# Fitting an antibody to ThiS

How can an antibody grip a surface where charged side chains, hydrophobic groups and exposed backbone lie side by side? That is the problem posed by this site on the bacterial thiamine biosynthesis protein ThiS, which spans strands, helices and loops.

Target sequence: MNLIINGENREIIHSSTVLELLQELSLNPEITIVERNLEIVGKELYGNEPIAAGDAIEIIRFMGGG

Starting antibody variable domains: VH: QVQLQQSGGGLVQPGGSMKIFCAASGFSFSLTIMDWVRQSPEKGLEWVAEIHSFLSDYETYYAESVKGRFTITRDDSKSRMSLQMNSLRAEDTGIYYCSGQLDFGLYWGQGTTVTVSS VL: DIQLTQTPLSLPVSLGDQASISCRSSQSLQLLFGLNLLHWYLQKPGQSPKLLIYKASKRESGVPDRFSGSGSGTDFTLKISSVEAEDLGVYFCSQSISPFTFGGGTKLEIK

Predicted starting complex, target first:
């Protein structure tokens, strides 16, 4: 499916939830904030929050200590 | 089919410089965190450098043993990663692997040998 | 840096034996959602490492089901239920919390 990730259209092959998206991208969910369609997704919802074609995803990573 | 094709390498004198390359295909390179890992008989597998995607502003990280001497770069339009190695030392000798992170696991290129010797 | 200690360093076997390799981490490798960022690689002679098991227990595509990974936190195990000739080589564990580190390797070899 195609998503708009940080303003760029990208194809995602194996993911149907926010948590699966973060894993496909090898991003640590503990330090990653996700906005879906301009709304912050609470971390406890990552496993159940669906993603759909055309969604606007904003990924924000905390830069604490490397 | 994930493919990481490496090029460059060879013999260089101590204090010299060398650049090695990795060409990627079969996955979304622009979304992928990329790494260099080297292998020697003395130290085994040793992580060298990492470069993040645009999602993390192309942040770079280096092993302490190479910091200030090595530079990792990427060109997403060509699906290519590079490692510039300056002020080379005998202990930098080894097989250098290009690696990409897919679902946190590493996928590896074929390796290229860098030999630092007089 | 997170240190990984593999045991044994050398594991001589006969074909058909069960093999077990341990990896112990100096820090927990467990994140939220039950993610354990510990991975296993096999390096066959003359080849680059190949991913076998990722996230402690998930088999990579094409890896036979005689390979299994288990453990969480700091203690992890790779098991081979019945060793075949193609399984010989050096096994490495690796962690991907940051920065990557690798175990020292376990050479699986014929008695």
């Amino acid at each position: 499916m195609n998503l708009i990730i940080n303003g760029e259209n990208r194809e995602i092959i194996h993911s149907s939830t926010v948590l699966e998206l973060l894993q496909e991208l090898s991003l640590n969910p503990e330090i990653t904030i996700v906005e879906r369609n301009l709304e912050i997704v609470g971390k406890e919802l990552y496993g159940n929050e669906p993603i759909a074609a055309g969604d606007a995803i904003e990924i924000i990573r905390f830069m604490g200590g490397g | 089919q994930v493919q990481l094709q490496q090029s460059g390498g060879g013999l260089v004198q101590p204090g010299g410089s060398m650049k090695i390359f990795c060409a990627a295909s079969g996955f979304s390179f622009s979304l992928t965190i990329m790494d260099w890992v080297r292998q020697s008989p003395e130290k085994g597998l040793e992580w060298v450098a990492e470069i993040h995607s645009f999602l993390s502003d192309y942040e770079t990280y280096y092993a302490e043993s190479v910091k200030g001497r090595f530079t990792i770069t990427r060109d997403d339009s060509k699906s290519r990663m590079s490692l510039q190695m300056n002020s080379l030392r005998a202990e930098d000798t080894g097989i250098y692997y290009c690696s990409g992170q897919l679902d946190f696991g590493l996928y590896w290129g074929q390796g290229t040998t860098v030999t630092v010797s007089s | 840096d997170i240190q990984l200690t593999q045991t044994p360093l050398s594991l001589p076997v006969s074909l058909g034996d069960q093999a077990s390799i341990s990896c112990r981490s100096s820090q927990s490798l467990q994140l939220l959602f039950g993610l354990n960022l510990l991975h296993w690689y096999l390096q066959k002679p003359g080849q680059s490492p190949k991913l076998l098991i990722y996230k402690a227990s998930k088999r990579e595509s094409g890896v036979p089901d005689r390979f299994s990974g288990s453990g969480s936190g700091t203690d992890f195990t790779l098991k081979i239920s019945s060793v075949e000739a193609e399984d010989l080589g050096v096994y490495f564990c690796s962690q991907s919390i940051s920065p990557f580190t690798f175990g020292g390797g376990t050479k699986l070899e014929i008695k």

No experiment stands behind what follows: structures and binding effects alike are computed predictions. Numbering runs sequentially along each chain, and CDRs are the antibody's binding loops. Each step alters the template, meaning the best design so far.

## Around target Arg10, Arg61 and Pro29

Problem 1. Heavy-chain Ser30 hydrogen-bonds to target Arg10, heavy-chain Leu31 packs against target Arg10 and Leu25, and heavy-chain Ser56 grazes target Leu27 and Arg61. What follows from Ser30 to His, Leu31 to Ser and Ser56 to Glu?

Solution. The calculation disfavors the set. His30 keeps the hydrogen bond, Ser31 bonds to the target's Leu25 backbone, and Glu56 forms a salt bridge with target Arg61. The pose changes, however, so these bonds may come at the expense of the original fit.

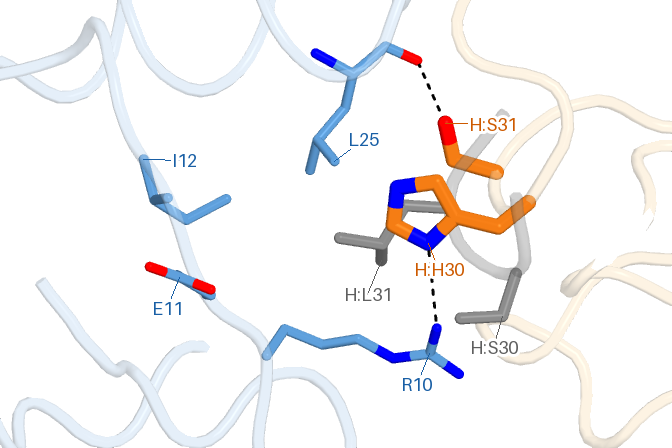
Heavy-chain Leu31 to Ser and Ser30 to His near target Arg10 and Leu25, with old side chains gray, new ones orange and target residues blue. Dashes in these pictures mark polar contacts in a single prediction; the discussion ignores those that don't recur across predictions.

Problem 2. Heavy-chain Ser30 bonds to target Arg10, while light-chain Leu31 rests on target Glu30. What if both become Ala?

Solution. Binding is predicted to diminish sharply, and no reliable pose emerges. Losing a hydroxyl and a packing surface together may explain this, but their effects cannot be separated.

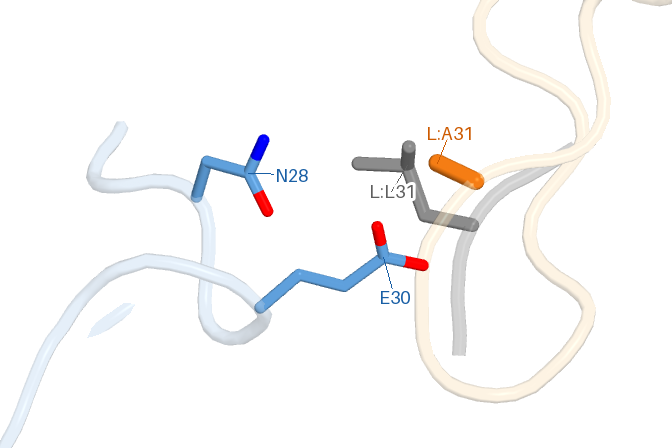
Light-chain Leu31 to Ala, overlaid on the template's pose, near target Asn28 and Glu30.

Problem 3. Light-chain Phe33 packs against target Leu19, Pro29 and Tyr46, and heavy-chain Ser56 brushes target Leu27 and Arg61. How do Phe33 to Asn and Ser56 to Asp fare?

Solution. The pair is predicted to be very harmful. Both new residues scarcely reach the target, and light-chain Leu35 loses target Pro29. A small amide probably covers this hydrophobic patch poorly.

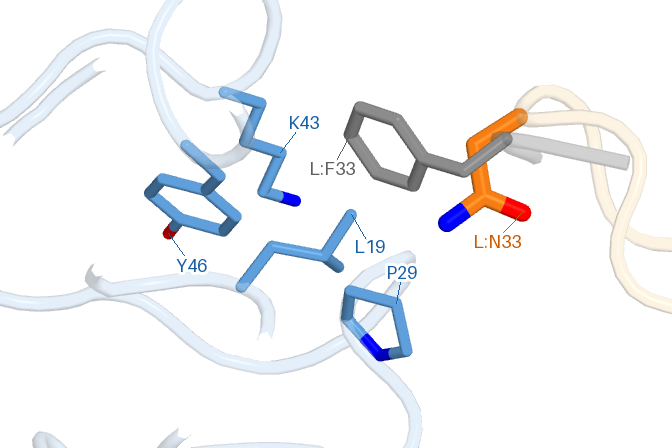
Light-chain Phe33 to Asn near target Leu19, Pro29 and Tyr46.

Problem 4. Heavy-chain His52 hydrogen-bonds to target Arg61, and light-chain Leu35 lies against target Pro29. What comes of His52 to Glu with Leu35 to Trp?

Solution. This pair is predicted to boost binding and becomes the template. Glu52 forms a salt bridge with Arg61, while Trp35 spreads across target Leu19, Leu22, Gln23 and Pro29. Heavy-chain Asp103 gains hydrogen bonds to target His14 and Gln23. Charge pairing and broader packing could both contribute.

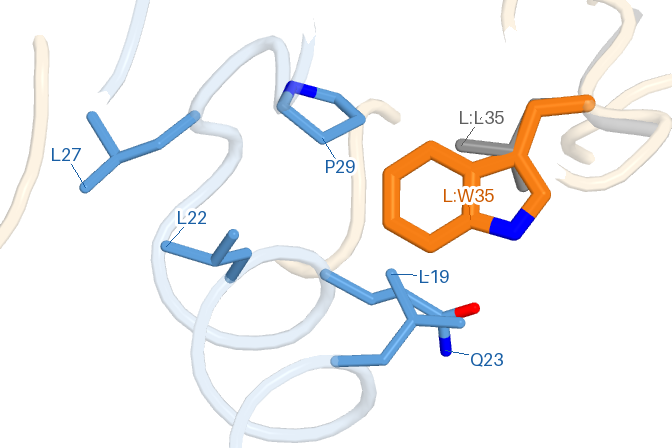
Light-chain Leu35 to Trp near target Leu19, Leu22, Gln23 and Pro29.

## The heavy-chain loops

Problem 5. Heavy-chain Leu31 packs against target Arg10 and Leu25, and heavy-chain Ser56 now hydrogen-bonds to target Arg61. What do Leu31 to Tyr and Ser56 to Ala do?

Solution. The calculation strongly disfavors them and finds no dependable pose. The ring may crowd the site, and alanine cannot make serine's side-chain bond.

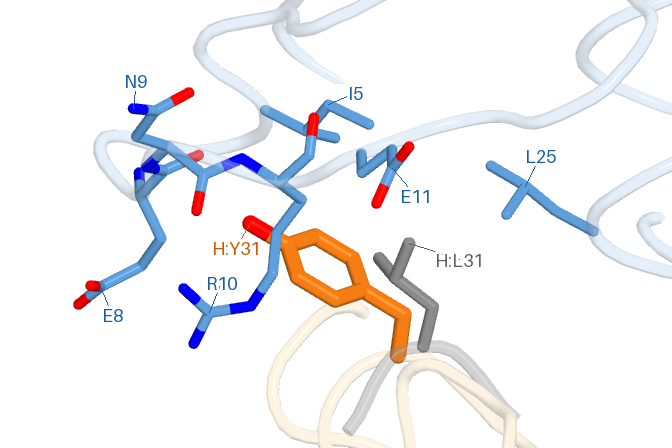
Heavy-chain Leu31 to Tyr, overlaid on the template's pose, near target Arg10 and Leu25.

Problem 6. Heavy-chain Leu102 skims target Glu24 and Ser26. Heavy-chain Asp103 bonds to target His14 and Gln23 and, through backbone, to Ser26. What about Leu102 to Gly with Asp103 to Ile?

Solution. Predicted binding diminishes greatly, leaving the pose uncertain. Isoleucine lacks the carboxylate that accepts hydrogen bonds, and glycine may loosen the loop.

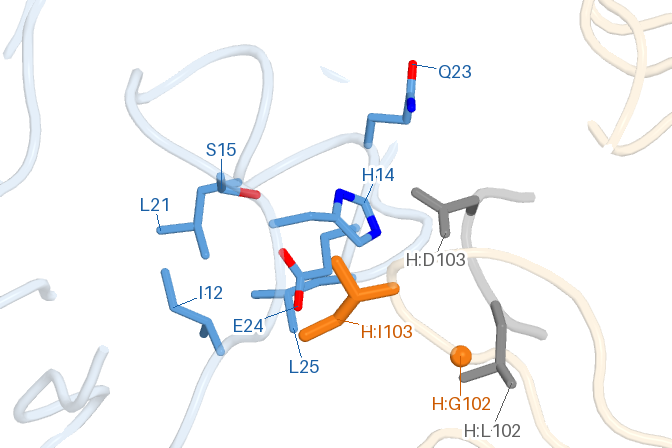
Heavy-chain Asp103 to Ile and Leu102 to Gly, overlaid on the template's pose, near target His14, Gln23 and Glu24.

Problem 7. Heavy-chain Leu31 sits against target Arg10 and Leu25. What is the effect of Leu31 to Asn alone?

Solution. It is predicted to be very harmful. Asn31 keeps Leu25 but loses Arg10, and heavy-chain Phe54 leaves target Glu8, although heavy-chain Leu55 gains Leu25. The two side chains are similar in size, so leucine's nonpolar character probably matters.

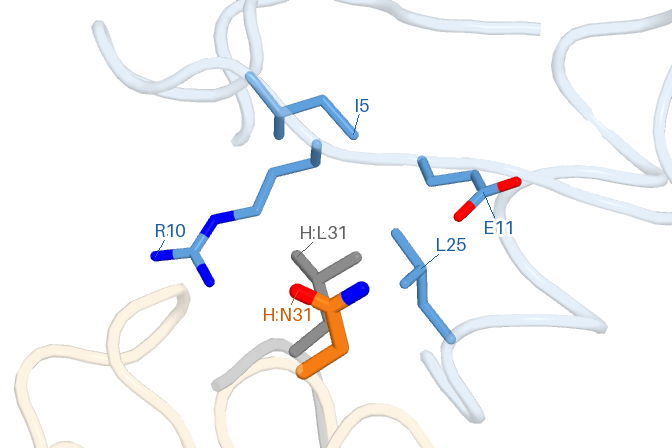
Heavy-chain Leu31 to Asn near target Arg10 and Leu25.

Problem 8. Heavy-chain Phe54 packs against target Glu8, heavy-chain Leu102 grazes target Glu24 and Ser26, and light-chain Leu32 meets target Glu30 through packing and a backbone hydrogen bond. How do Phe54 to Met, Leu102 to Ile and Leu32 to Pro fare?

Solution. They are heavily disfavored by the calculation. Met54 and Ile102 keep similar contacts, but Pro32 loses the hydrogen bond, and light-chain Trp35 loses target Leu22. Proline's lack of a backbone NH is a plausible cause, though it is not tested alone.

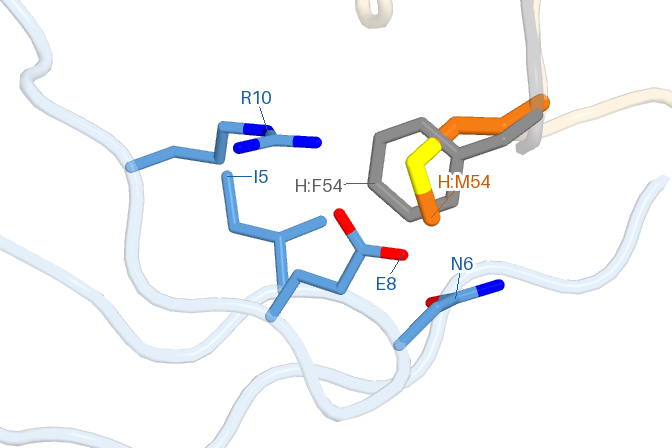
Heavy-chain Phe54 to Met near target Asn6, Glu8 and Arg10.

Problem 9. Heavy-chain Leu55 rests on target Asn6, and light-chain Leu32 packs and bonds with target Glu30. What follows from Leu55 to Asn and Leu32 to Ile?

Solution. A large loss of binding is predicted. Ile32 preserves its contacts, Asn55 hydrogen-bonds to Asn6, and heavy-chain Glu50 pairs with target Arg61. Yet heavy-chain Phe54 loses target Glu8, and heavy-chain Ser56 loses its Arg61 bond. The new polar contacts apparently fail to repay the rearrangement.

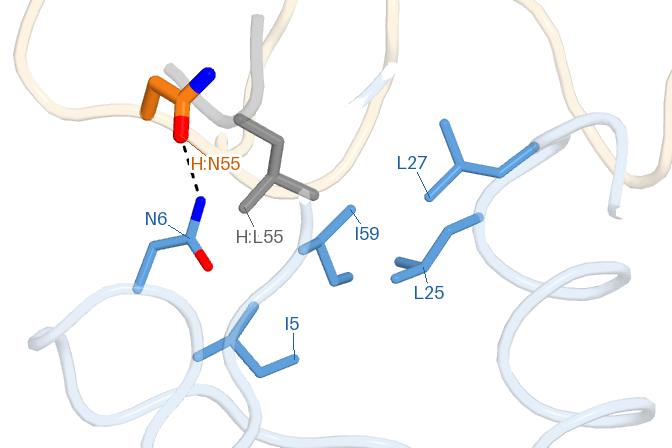
Heavy-chain Leu55 to Asn near target Ile5, Asn6 and Leu25.

Problem 10. Heavy-chain Phe104 packs against target Gln23, Ser26 and Leu27, with a backbone bond to Ser26. What does Phe104 to Met do?

Solution. The substitution is predicted to be harmful. Met104 retains the other contacts but misses Leu27, and heavy-chain Asp103 loses its Gln23 bond. The flat ring probably fills this space better than a flexible chain.

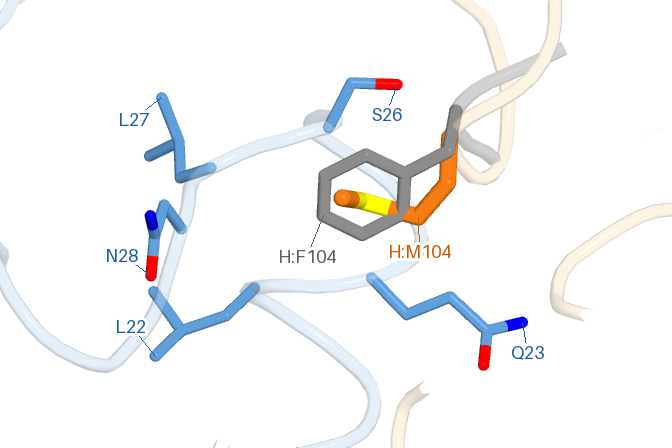
Heavy-chain Phe104 to Met near target Gln23, Ser26 and Leu27.

## The light chain and heavy-chain CDR2

Problem 11. Heavy-chain Glu52 pairs with target Arg61, light-chain Trp35 covers target Leu19, Leu22, Gln23 and Pro29, and light-chain Pro99 grazes target Gly66. What comes of Glu52 to Arg, Trp35 to Leu and Pro99 to Phe?

Solution. The calculation strongly disfavors the trio, and no trustworthy pose remains. Facing arginine with arginine likely causes repulsion, while leucine offers less surface. The share of Phe99 is unknown.

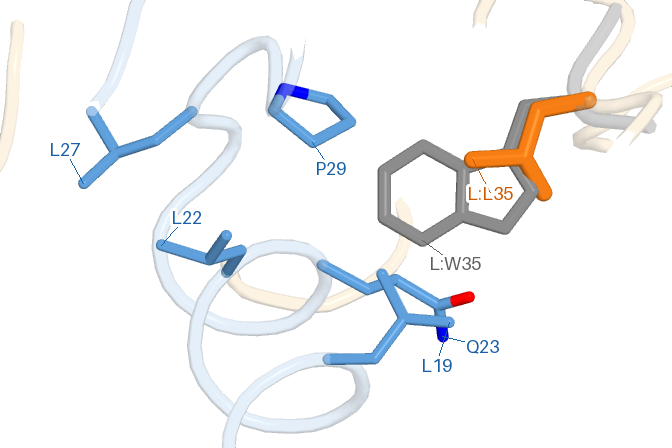
Light-chain Trp35 to Leu, overlaid on the template's pose, near target Leu19, Leu22, Gln23 and Pro29.

Problem 12. Light-chain Tyr54, in the framework, only brushes target Gln23. What happens with Tyr54 to Gly?

Solution. Binding is predicted to diminish. Gly54 makes no stable target contact, heavy-chain Asp103 loses its bonds to target His14 and Gln23, and light-chain Trp35 loses target Leu22. The tyrosine may brace these other side chains.

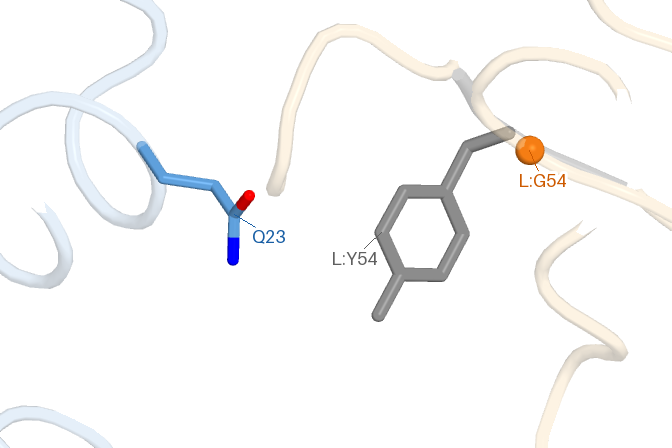
Light-chain Tyr54 to Gly near target Gln23.

Problem 13. Heavy-chain Ser56 hydrogen-bonds to target Arg61, light-chain Ser98 skims target Gly65 and Gly66, and light-chain Phe100 has no lasting target contact. How do Ser56 to Thr, Ser98 to Met and Phe100 to Leu fare?

Solution. The calculation favors the set, making it the new template. Thr56 packs against Arg61 in place of the bond, while Met98 and Leu100 make no consistent target contact. Heavy-chain Ile33 gains target Ser26, and heavy-chain Leu55 gains target Ile5 and Leu25. The loops may settle more snugly, but no single substitution can take the credit.

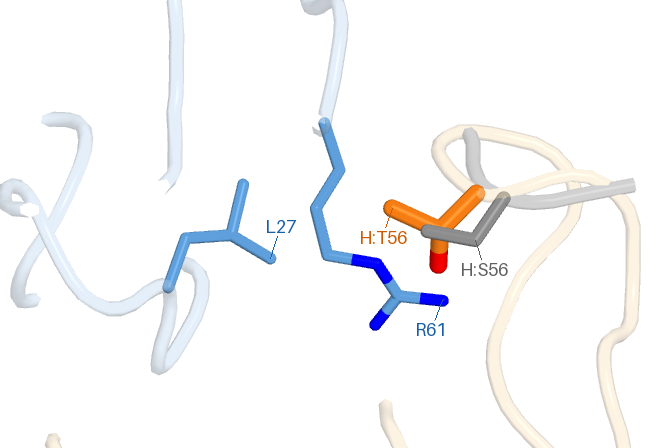
Heavy-chain Ser56 to Thr near target Leu27 and Arg61.

## The CDR1 loops and the target's strands

Problem 14. Heavy-chain Ser28 grazes target Glu11, and heavy-chain Leu31 packs against target Arg10 and Leu25. What do Ser28 to Gly and Leu31 to Arg bring?

Solution. They are predicted to be very harmful. Gly28 has no stable contact, while Arg31 forms salt bridges with target Glu11 and Glu24. However, heavy-chain Asp103 loses target His14 and Gln23, suggesting that attractive local pairing can disturb the fit elsewhere.

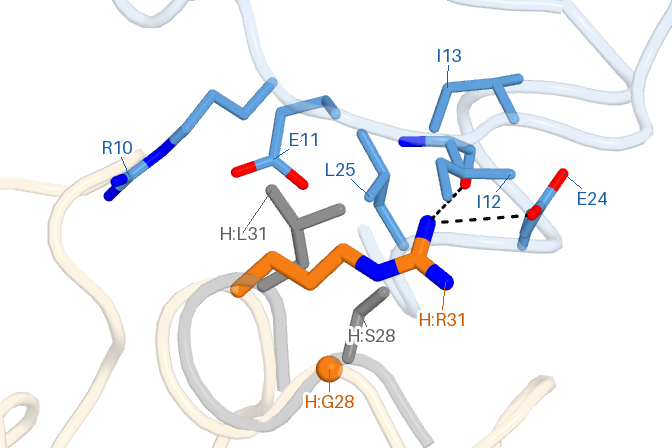
Heavy-chain Leu31 to Arg and Ser28 to Gly near target Arg10, Glu11, Glu24 and Leu25.

Problem 15. Heavy-chain Phe54 lies against target Asn6, Glu8 and Arg10. What is the effect of Phe54 to Tyr?

Solution. It is predicted to be helpful and joins the template. Tyr54 keeps that packing and hydrogen-bonds to the backbone of target Ile5. With nothing else substituted, the added hydroxyl is the likely reason.

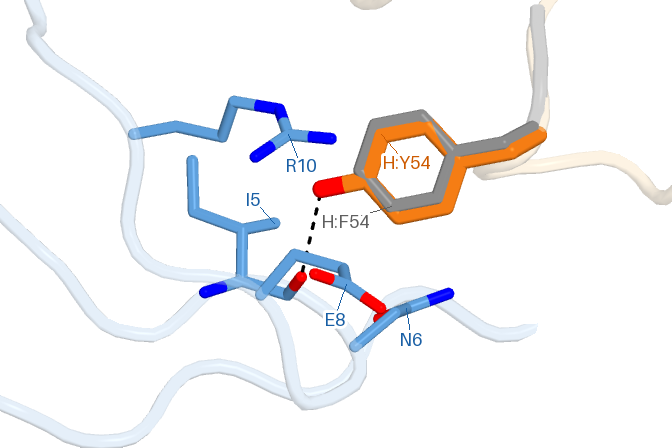
Heavy-chain Phe54 to Tyr near target Ile5, Asn6, Glu8 and Arg10.

Problem 16. Light-chain Leu31 packs against target Glu30. How does Leu31 to Arg fare?

Solution. The calculation disfavors it. Arg31 packs on Glu30 without forming a salt bridge, while heavy-chain Asp103 loses packing on target Gln23 and light-chain Trp35 loses target Leu22. The charge seems to earn nothing here.

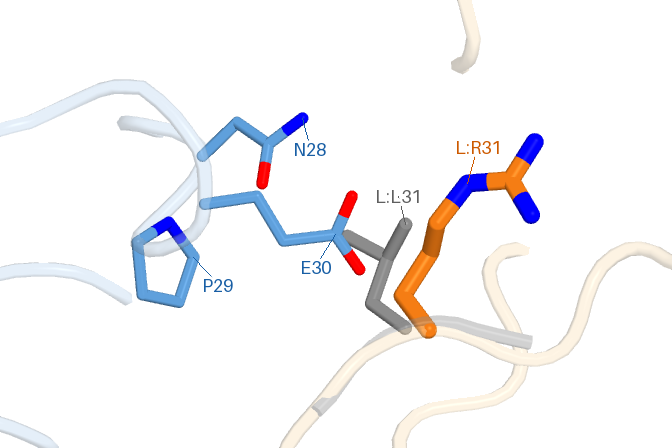
Light-chain Leu31 to Arg near target Pro29 and Glu30.

Problem 17. Heavy-chain Ile33 rests on target Ser26. What follows from Ile33 to Tyr?

Solution. Predicted binding diminishes steeply, and no convincing pose is found. The ring may be too bulky for this space.

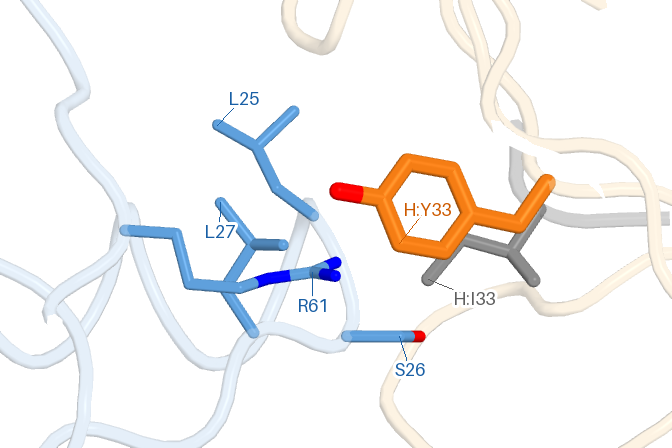
Heavy-chain Ile33 to Tyr, overlaid on the template's pose, near target Ser26 and Arg61.

## What ThiS wants from a binder

The best design comes from step 15 and carries heavy-chain Glu52, Tyr54 and Thr56 with light-chain Trp35, Met98 and Leu100. Its interface is modelled with confidence, and the calculation favors it greatly over the start.

Final sequences: VH: QVQLQQSGGGLVQPGGSMKIFCAASGFSFSLTIMDWVRQSPEKGLEWVAEIESYLTDYETYYAESVKGRFTITRDDSKSRMSLQMNSLRAEDTGIYYCSGQLDFGLYWGQGTTVTVSS VL: DIQLTQTPLSLPVSLGDQASISCRSSQSLQLLFGWNLLHWYLQKPGQSPKLLIYKASKRESGVPDRFSGSGSGTDFTLKISSVEAEDLGVYFCSQSIMPLTFGGGTKLEIK

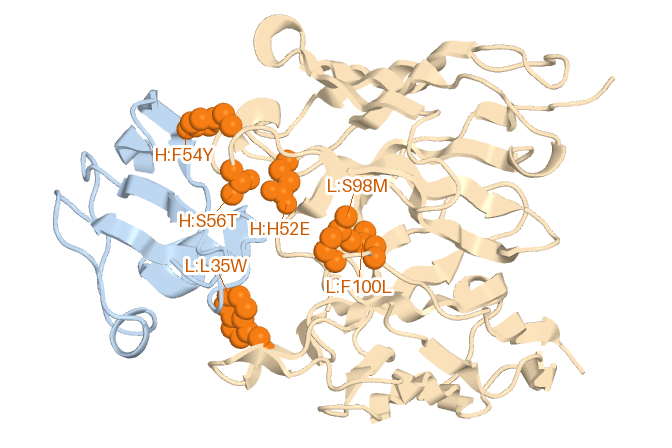
The final complex, with the target pale blue, the binder pale orange and side chains that differ from the start as orange spheres.

The predictions favor aromatic cover around target Leu19, Pro29 and Leu27, supplied by light-chain Phe33 and Trp35 and heavy-chain Phe104. They also favor nonpolar heavy-chain Leu31 and Leu55 by target Leu25, and compact heavy-chain Ile33 by target Ser26.

The preferred polar partners are heavy-chain Glu52 for target Arg61, heavy-chain Asp103 for target His14 and Gln23, and heavy-chain Tyr54 for the target's Ile5 backbone. Backbone bonds from heavy-chain CDR3 to target Ser26 and from light-chain Leu32 to target Glu30 complete the grip. Several of these preferences rest on combined substitutions.

The predictions argue against polar or charged replacements for either chain's Leu31, a ring at heavy-chain position 33, and removing the supporting light-chain Tyr54. Here a new hydrogen bond or salt bridge appears most useful when the surrounding fit survives.